Start with the patch of the target that the binder covers. Helices offer greasy and aromatic side chains along with a few acidic ones, and beside them lie a loop and some strands whose backbone is open to pairing. The protein is a family 25 glycosyltransferase from Acinetobacter bereziniae, and the sequence here may be only one domain of it.

Target sequence: MNFVISLASAKERRLHIVNEFQAQNIEFIFFDAIQPEQISSMEEKYGISLINSGLTAGEKACFFSHVEIWNIAVSKEMKYIAIFEDDVFFS

What could sit against such a surface? Our starting point is a minibinder, a single small chain of 88 residues.

Starting binder: QSEPPMSFDENGNATISDVDFLRALREVTKGGLVVKADPDLPPWINYMSAVLAKLEQDPDADEELIRKIRQALEQAGVDVEEVLRRYQ

A model of the two together, with the target as the first chain:
Amino acid sequence: MNFVISLASAKERRLHIVNEFQAQNIEFIFFDAIQPEQISSMEEKYGISLINSGLTAGEKACFFSHVEIWNIAVSKEMKYIAIFEDDVFFS
Amino acid sequence: QSEPPMSFDENGNATISDVDFLRALREVTKGGLVVKADPDLPPWINYMSAVLAKLEQDPDADEELIRKIRQALEQAGVDVEEVLRRYQ
């Protein structure tokens, strides 16, 4: 399964991604990017702290987006995943 | 290397404070990963294991990153050789 990490509010960027993947006949799903205000709850959920890591809030949120996708892949017994990042946090 | 990329508290909670390690993990996963998870392990450990398996197959991989991931998994109680066998 292909996952695209993207902000749910990034409508124009999501339309572009849909058009690109449909044109290539690539099946995918959007993953709503973890937002900075969720970082503390993600740290508690997974028992992992990124304090003093030197990462920005956006980078910490991106890390937890990857971890959440792995939680999905394990739970659904997926054999292969590909994670695509939307540059929404950096644009 | 004397300092590990992560540490654990009395409750088994991990702290990862090495920015270069975390950024490097993220870059490796952008190219897709095989999922051969151990359901008894936390998802973030399974994530690091998949990254390690990908790096072990790349002759140009960053050896320092491989060493750091191996050290982190060993600290978490993971049998690294067993994990790598799943990805063969």

Both the structures and the verdicts here are computed, not measured, so read every effect on binding as a forecast from a model.

How does the starting binder hold on? Its second strand, residues 13 to 16, runs along target residues G47 to L50. Its first helix sends L22 to target L50, L55 and F63, while R23 and R26 form salt bridges with target E59 and E85. Its third strand pairs with target I81, and its second helix sets P43, W44 and Y47 against Y46, I48, H66, V67, W70 and N71 of the target. In each round we swap one or two binder residues and compare the result with the parent, the best design so far.

What happens if V19, at the start of the first helix, becomes alanine: V19A? The swap is predicted to strengthen binding by a large margin, and it is carried forward. V19 packs against target S53, G54 and L55; A19 gives up the S53 packing but keeps the other two and the backbone hydrogen bond to S53. Perhaps this spot simply has no need of a bulky greasy side chain.

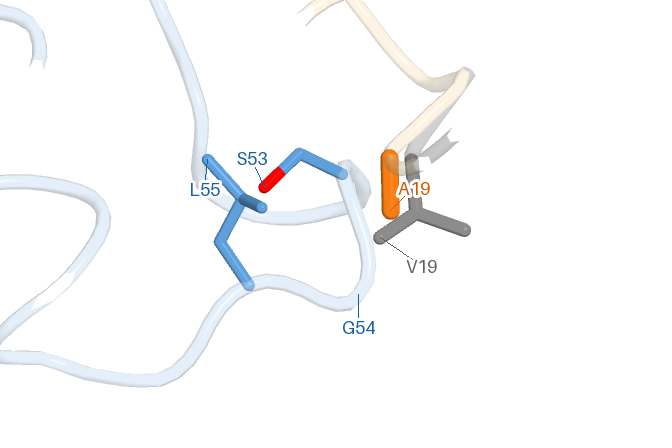
V19A on the binder, with the old side chain in gray, the new one in orange and target residues S53, G54 and L55 in blue. Only one of the repeated predictions is pictured each time, with dashes for its possible hydrogen bonds; the text counts only contacts that most of the models share.

Next door, what does one extra carbon do in D18E? This variant is expected to be a far weaker binder, so the parent stays. D18 makes only slight contact with target S53, and the model finds no reliable placement for the variant. The charge is unchanged, and the contacts cannot tell us why the longer side chain costs so much.

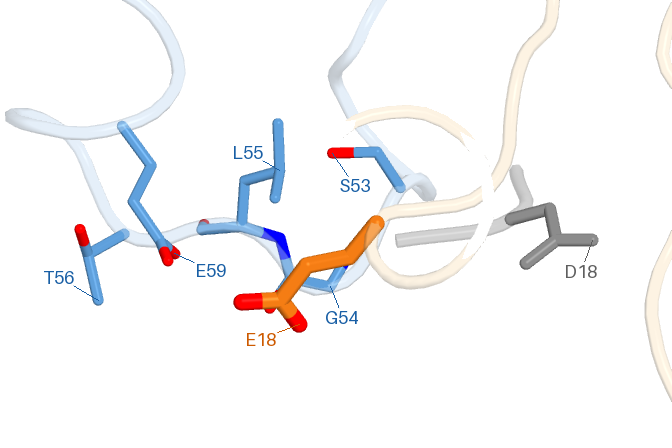
D18E laid onto the parent's pose, near target residues S53, G54, L55, T56 and E59.

Now the loop just before that helix: what does S17N bring? It outperforms the parent in silico and becomes the new parent. Oddly, N17 touches target N52 and S53 only lightly, where S17 packed against N52. Elsewhere the backbone of G31 gains a hydrogen bond to target Y80, while K30 loses its salt bridge with E85. With gains and losses mixed, the contacts leave the improvement unexplained.

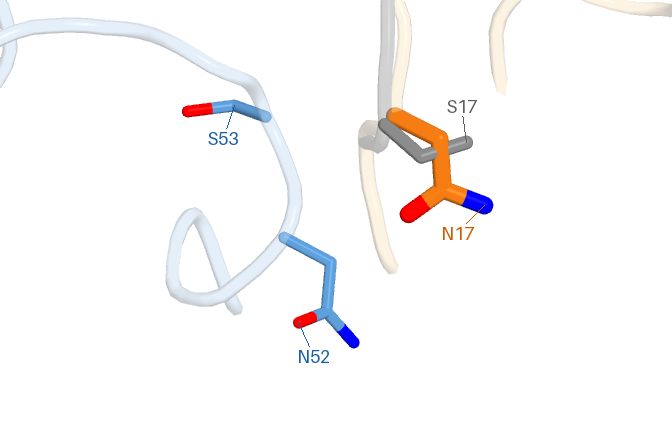
S17N on the binder, beside target residues N52 and S53.

Can two swaps on neighboring strands help together, as in T15D/G32A? The pair scores level with the parent, which stays. D15 trades packing on target S49 for a hydrogen bond to N52, and A32 still brushes I81 and A82. One polar contact replacing another may be an even exchange, though the pair cannot be separated.

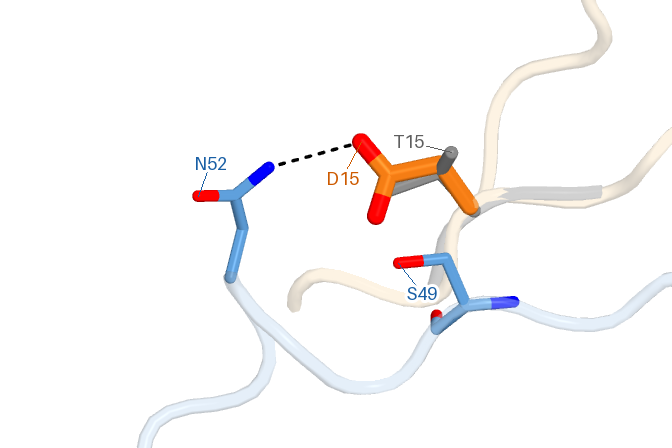
T15D on the binder, beside target residues S49 and N52.

R23 faces an acid on the target. What if it loses its charge, in R23M? Binding is predicted to weaken greatly, and the parent stays. M23 still packs on target L55, but the salt bridge with E59 is gone. Losing that charge pairing is probably part of the cost.

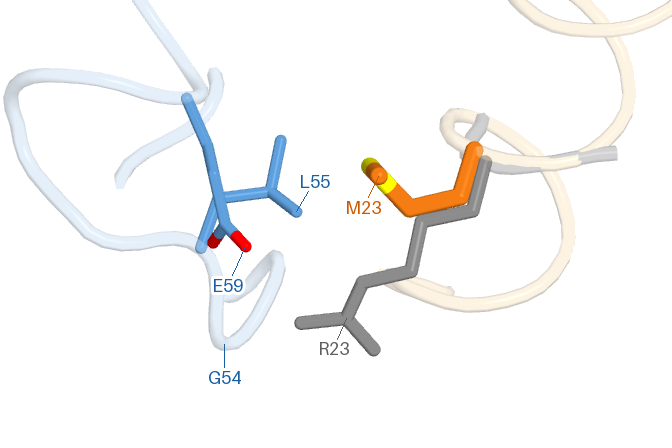
R23M on the binder, beside target residues G54, L55 and E59.

Does a slightly larger greasy residue on the third strand matter, in V34I? Apparently not: the variant is expected to bind about as well as the parent, which we keep. V34 packs on target Y80, while I34 spreads lighter contact over W70, K79 and Y80. The two side chains are much alike in character, which may be why little changes.

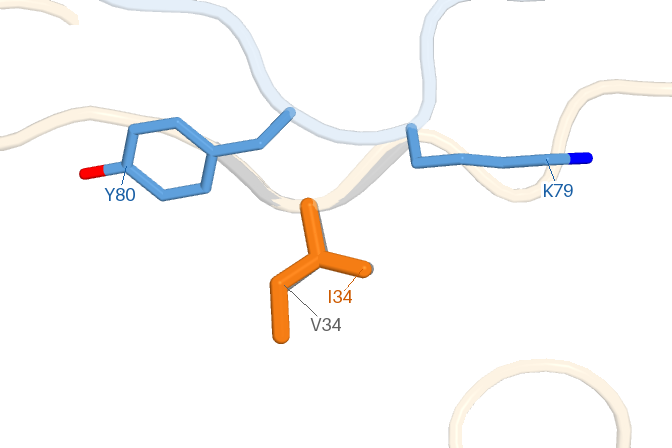
V34I on the binder, beside target residues K79 and Y80.

What about placing acids at two sites at once, A19D/K30E? The double swap neither gains nor loses in the predictions, and the parent remains. D19 uses its side chain to hydrogen-bond target S53 and the backbone of G54, while the old backbone pairing with S53 disappears. E30, like K30 in this parent, only grazes I83. The new polar contacts may roughly offset the lost one, but neither swap is tested alone here.

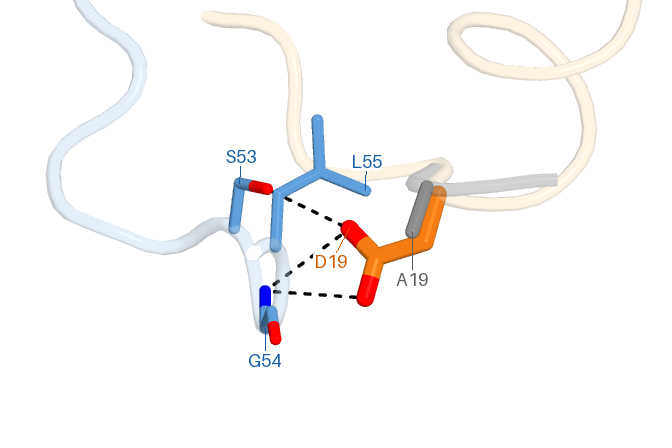
A19D on the binder, beside target residues S53, G54 and L55.

Back at the loop, how does a rigid residue fare in N17P? It scores below the parent, so N17 stays. P17 touches target N52 and S53 as lightly as before, but T15 loses its packing on S49 and P43 its packing on W70. Proline's stiff backbone may suit this loop poorly.

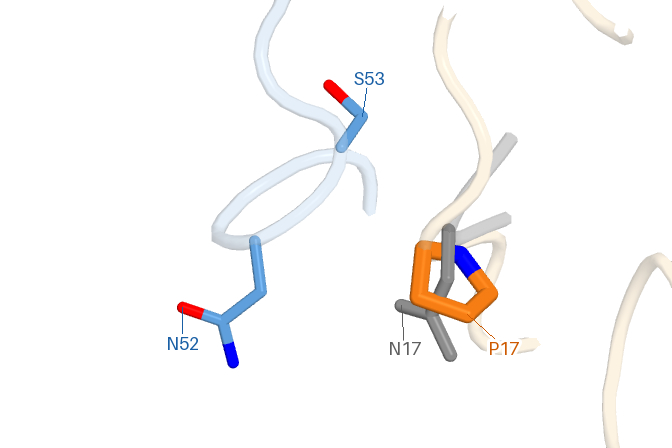
N17P on the binder, beside target residues N52 and S53.

On the second strand, what does a single added hydroxyl do in A14S? The variant is predicted to be a weaker binder, and the parent stands. S14 keeps both backbone hydrogen bonds, to target G47 and S49, but its hydroxyl finds no recorded partner. Contacts from T15, P43 and N46 also fall away. An unpaired polar group may be a small burden here.

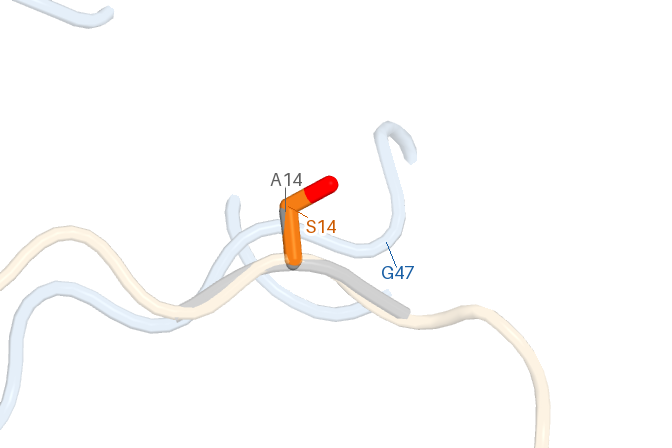
A14S on the binder, beside target residue G47.

Suppose the same position takes a large charged residue while the third strand takes a proline: A14R/L33P? The pair underperforms in silico, and the parent stays. R14 keeps its backbone bonds to target G47 and S49. P33, however, loses both L33's packing on W70 and its backbone hydrogen bond with I81. Proline has no backbone N–H to offer, so L33P may well contribute, but the round does not isolate it.

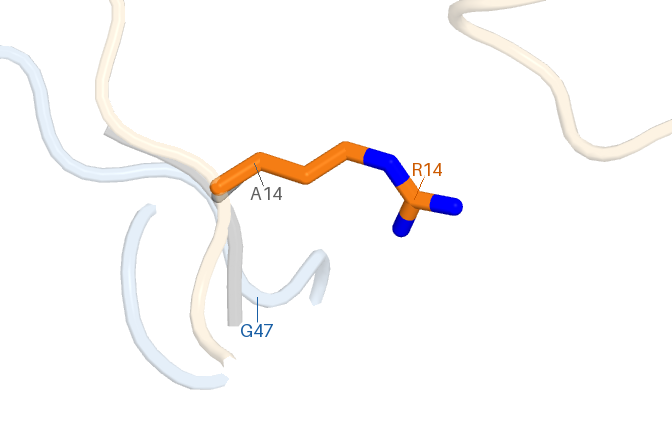
A14R on the binder, beside target residue G47.

On the second helix, can one aromatic stand in for another, in W44Y? Yes, and the tyrosine version is expected to be the stronger binder, so it joins the parent. Y44 packs on target I48 and V67 just as W44 did, and the only listed change elsewhere is T15's lost packing on S49. The contacts do not account for the gain; they show only that a smaller aromatic can cover the same ground.

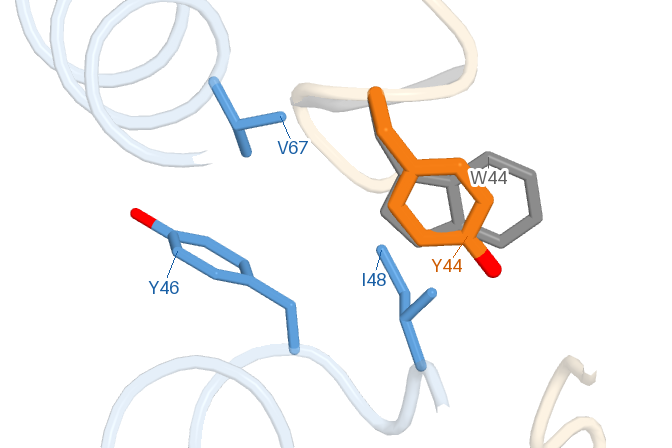
W44Y on the binder, beside target residues Y46, I48 and V67.

What if an arginine and a tyrosine go together, R23Q/Y47I? Predicted binding falls sharply, and neither swap is kept. Q23 holds on to target L55 but loses the salt bridge with E59. I47 still packs on W70 but no longer on H66. A charge and an aromatic ring vanish at once, so the blame cannot yet be divided.

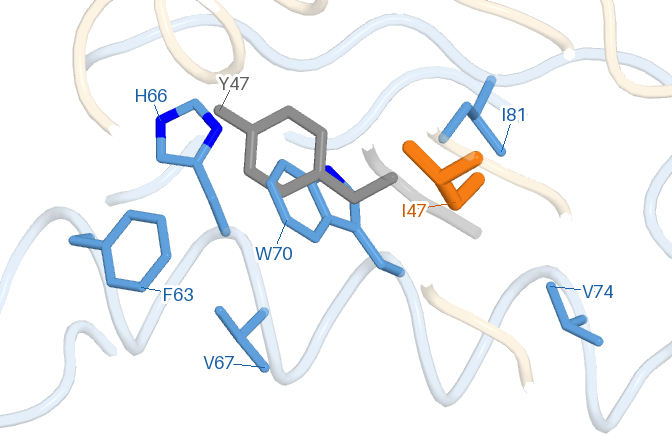
Y47I on the binder, beside target residues F63, H66, V67, W70, V74 and I81.

Would a bigger, aromatic side chain at the head of the second helix help, in P43F? The model sees no real difference, and P43 stays. F43 keeps the packing on target Y46, W70 and N71 and adds V67, yet Y44 loses V67 in the same model. The added contact may simply replace a neighbor's.

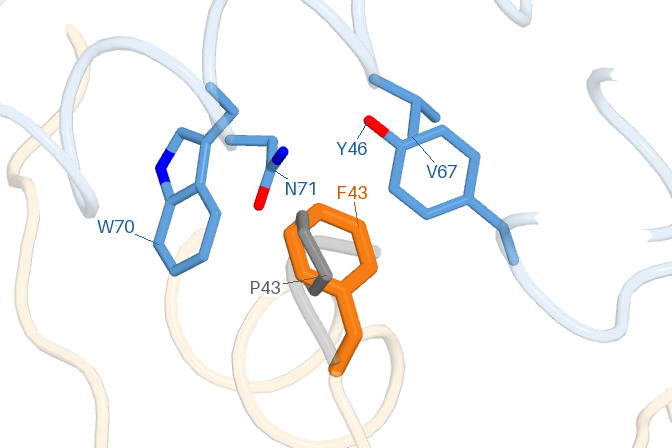
P43F on the binder, beside target residues Y46, V67, W70 and N71.

If R23 needs its positive charge, will lysine do, in R23K? It scores far below the parent, which holds. K23 keeps both the packing on target L55 and the salt bridge with E59, and the only listed loss is N46's packing on V74. So charge alone does not seem to be enough, and the contacts do not show what else arginine supplies.

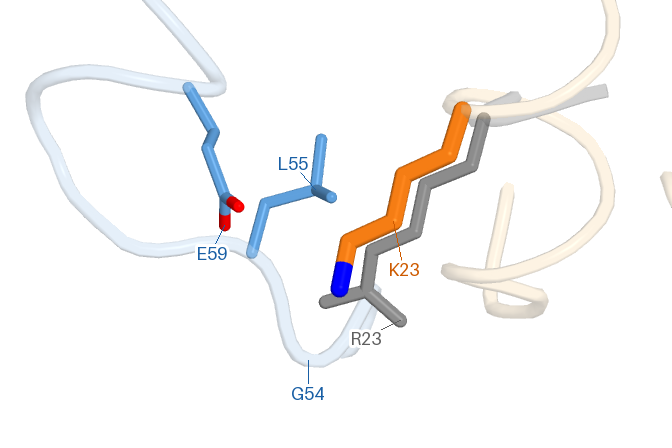
R23K on the binder, beside target residues G54, L55 and E59.

Can the second strand carry a charge where it now carries a greasy residue, I16R/A19D? This pair is predicted to bind far more weakly, so the parent is unchanged. I16 packs on target I48 and L50 and pairs its backbone with S49; R16 keeps none of that. D19 again bonds with S53 and the backbone of G54. Suspicion leans toward a charged side chain facing greasy neighbors, though the two swaps came together.

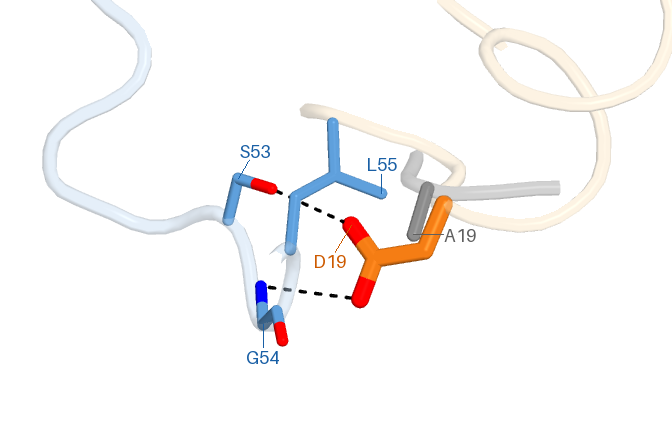
A19D on the binder, beside target residues S53, G54 and L55.

And Y47 by itself, cut down in Y47V? The variant is expected to be a much weaker binder, and the tyrosine stays. V47 packs on target H66 and V67 but loses W70, and G31, V34 and V35 each lose a contact too. A small aliphatic side chain probably cannot replace the broad aromatic ring.

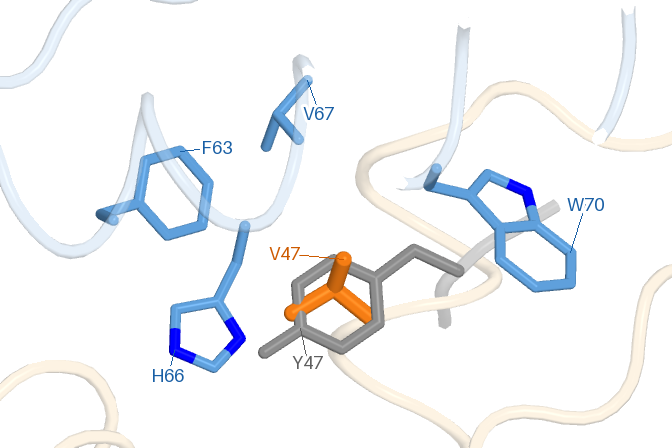
Y47V on the binder, beside target residues F63, H66, V67 and W70.

Does the loop accept another small polar residue, N17T? It does, with a predicted strength about equal to the parent's, so N17 is kept. T17 packs on target N52, where N17 only brushes N52 and S53. Both are polar and modest in size, which may be enough here.

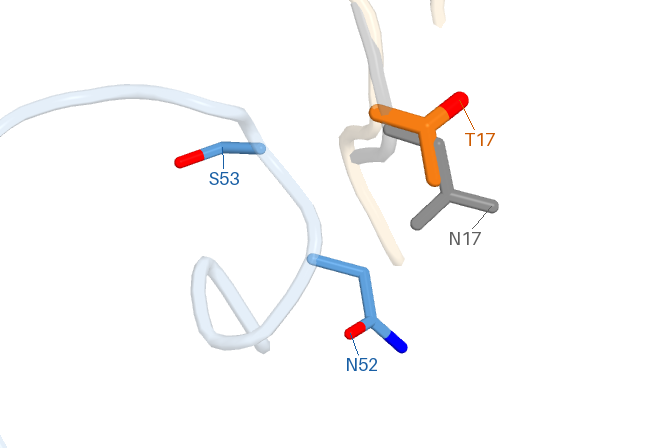
N17T on the binder, beside target residues N52 and S53.

What does the glutamine at 23 do without its earlier partner, in R23Q? Binding is predicted to weaken, and R23 remains. Q23 packs on target L55 and makes a hydrogen bond to E59 in place of the salt bridge. A neutral contact with an acid is probably a poorer match than a charged one.

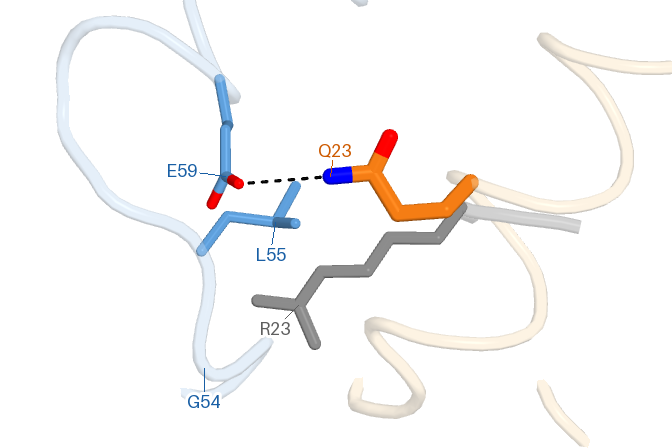
R23Q on the binder, beside target residues G54, L55 and E59.

Finally, what comes of changing the edge of the second strand and the first helix together, N13K/T29A? The pair scores above the parent, and both swaps are carried forward. K13 packs on target G47, which N13 only grazed, and A29 lies lightly against H66 and I83. K30 also packs on E85 again, while G31 loses its backbone bond to Y80. The longer lysine may reach the target better, but the gain belongs to the pair.

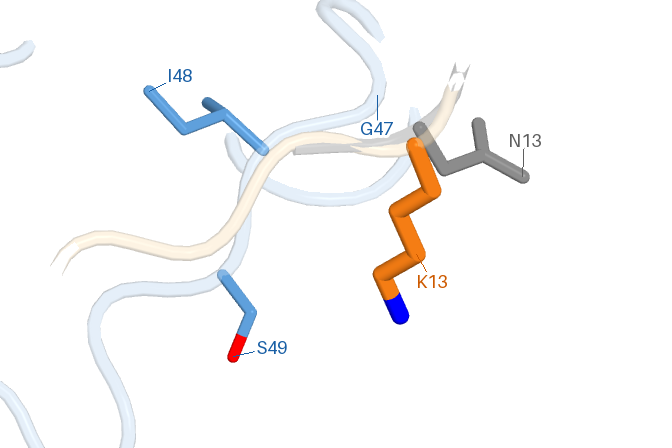
N13K on the binder, beside target residues G47, I48 and S49.

So where do we end? The best design carries N13K, S17N, V19A, T29A and W44Y, and is predicted to bind far more strongly than the starting one.

Final binder: QSEPPMSFDENGKATINDADFLRALREVAKGGLVVKADPDLPPYINYMSAVLAKLEQDPDADEELIRKIRQALEQAGVDVEEVLRRYQ

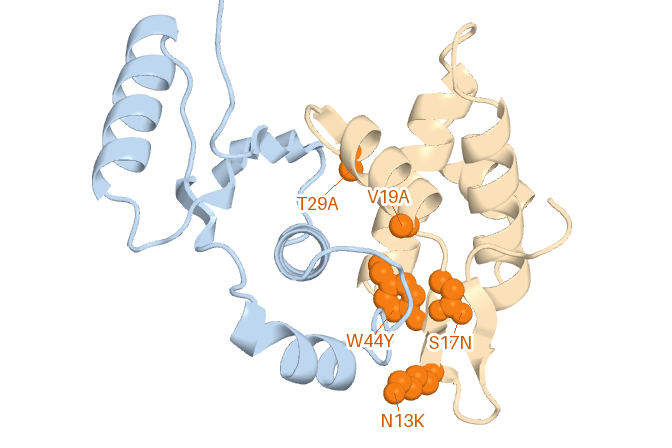
The whole final complex, with the target in pale blue, the binder in pale orange and the side chains that differ from the start as orange spheres.

What, then, does this target want from a binder? The predictions favor arginine at 23, beside target L55 and E59: methionine, lysine and glutamine all fall short, so neither greasy contact nor charge alone suffices. They favor a broad aromatic at 47 against H66, V67 and W70, since valine fails alone and isoleucine fails in company. At 44, tyrosine is preferred to tryptophan over I48 and V67.

Along the second strand, keep alanine at 14 and, more tentatively, greasy isoleucine at 16 over I48 and L50. Leucine at 33, packed on W70 and paired with I81, also looks worth keeping, though proline there was tried only alongside another swap. Near N52 and S53, choose a small polar residue at 17 but not proline, keep aspartate at 18, and prefer alanine to valine at 19. Lysine at 13 and alanine at 29 are favored as a pair. Positions 34 and 43 are more forgiving, as isoleucine and phenylalanine there change little.

What should you avoid? Above all, trimming the aromatic at 47, replacing the arginine at 23, or lengthening the acid at 18. And be wary of counting contacts: several of the largest predicted shifts here are ones the contacts do not explain.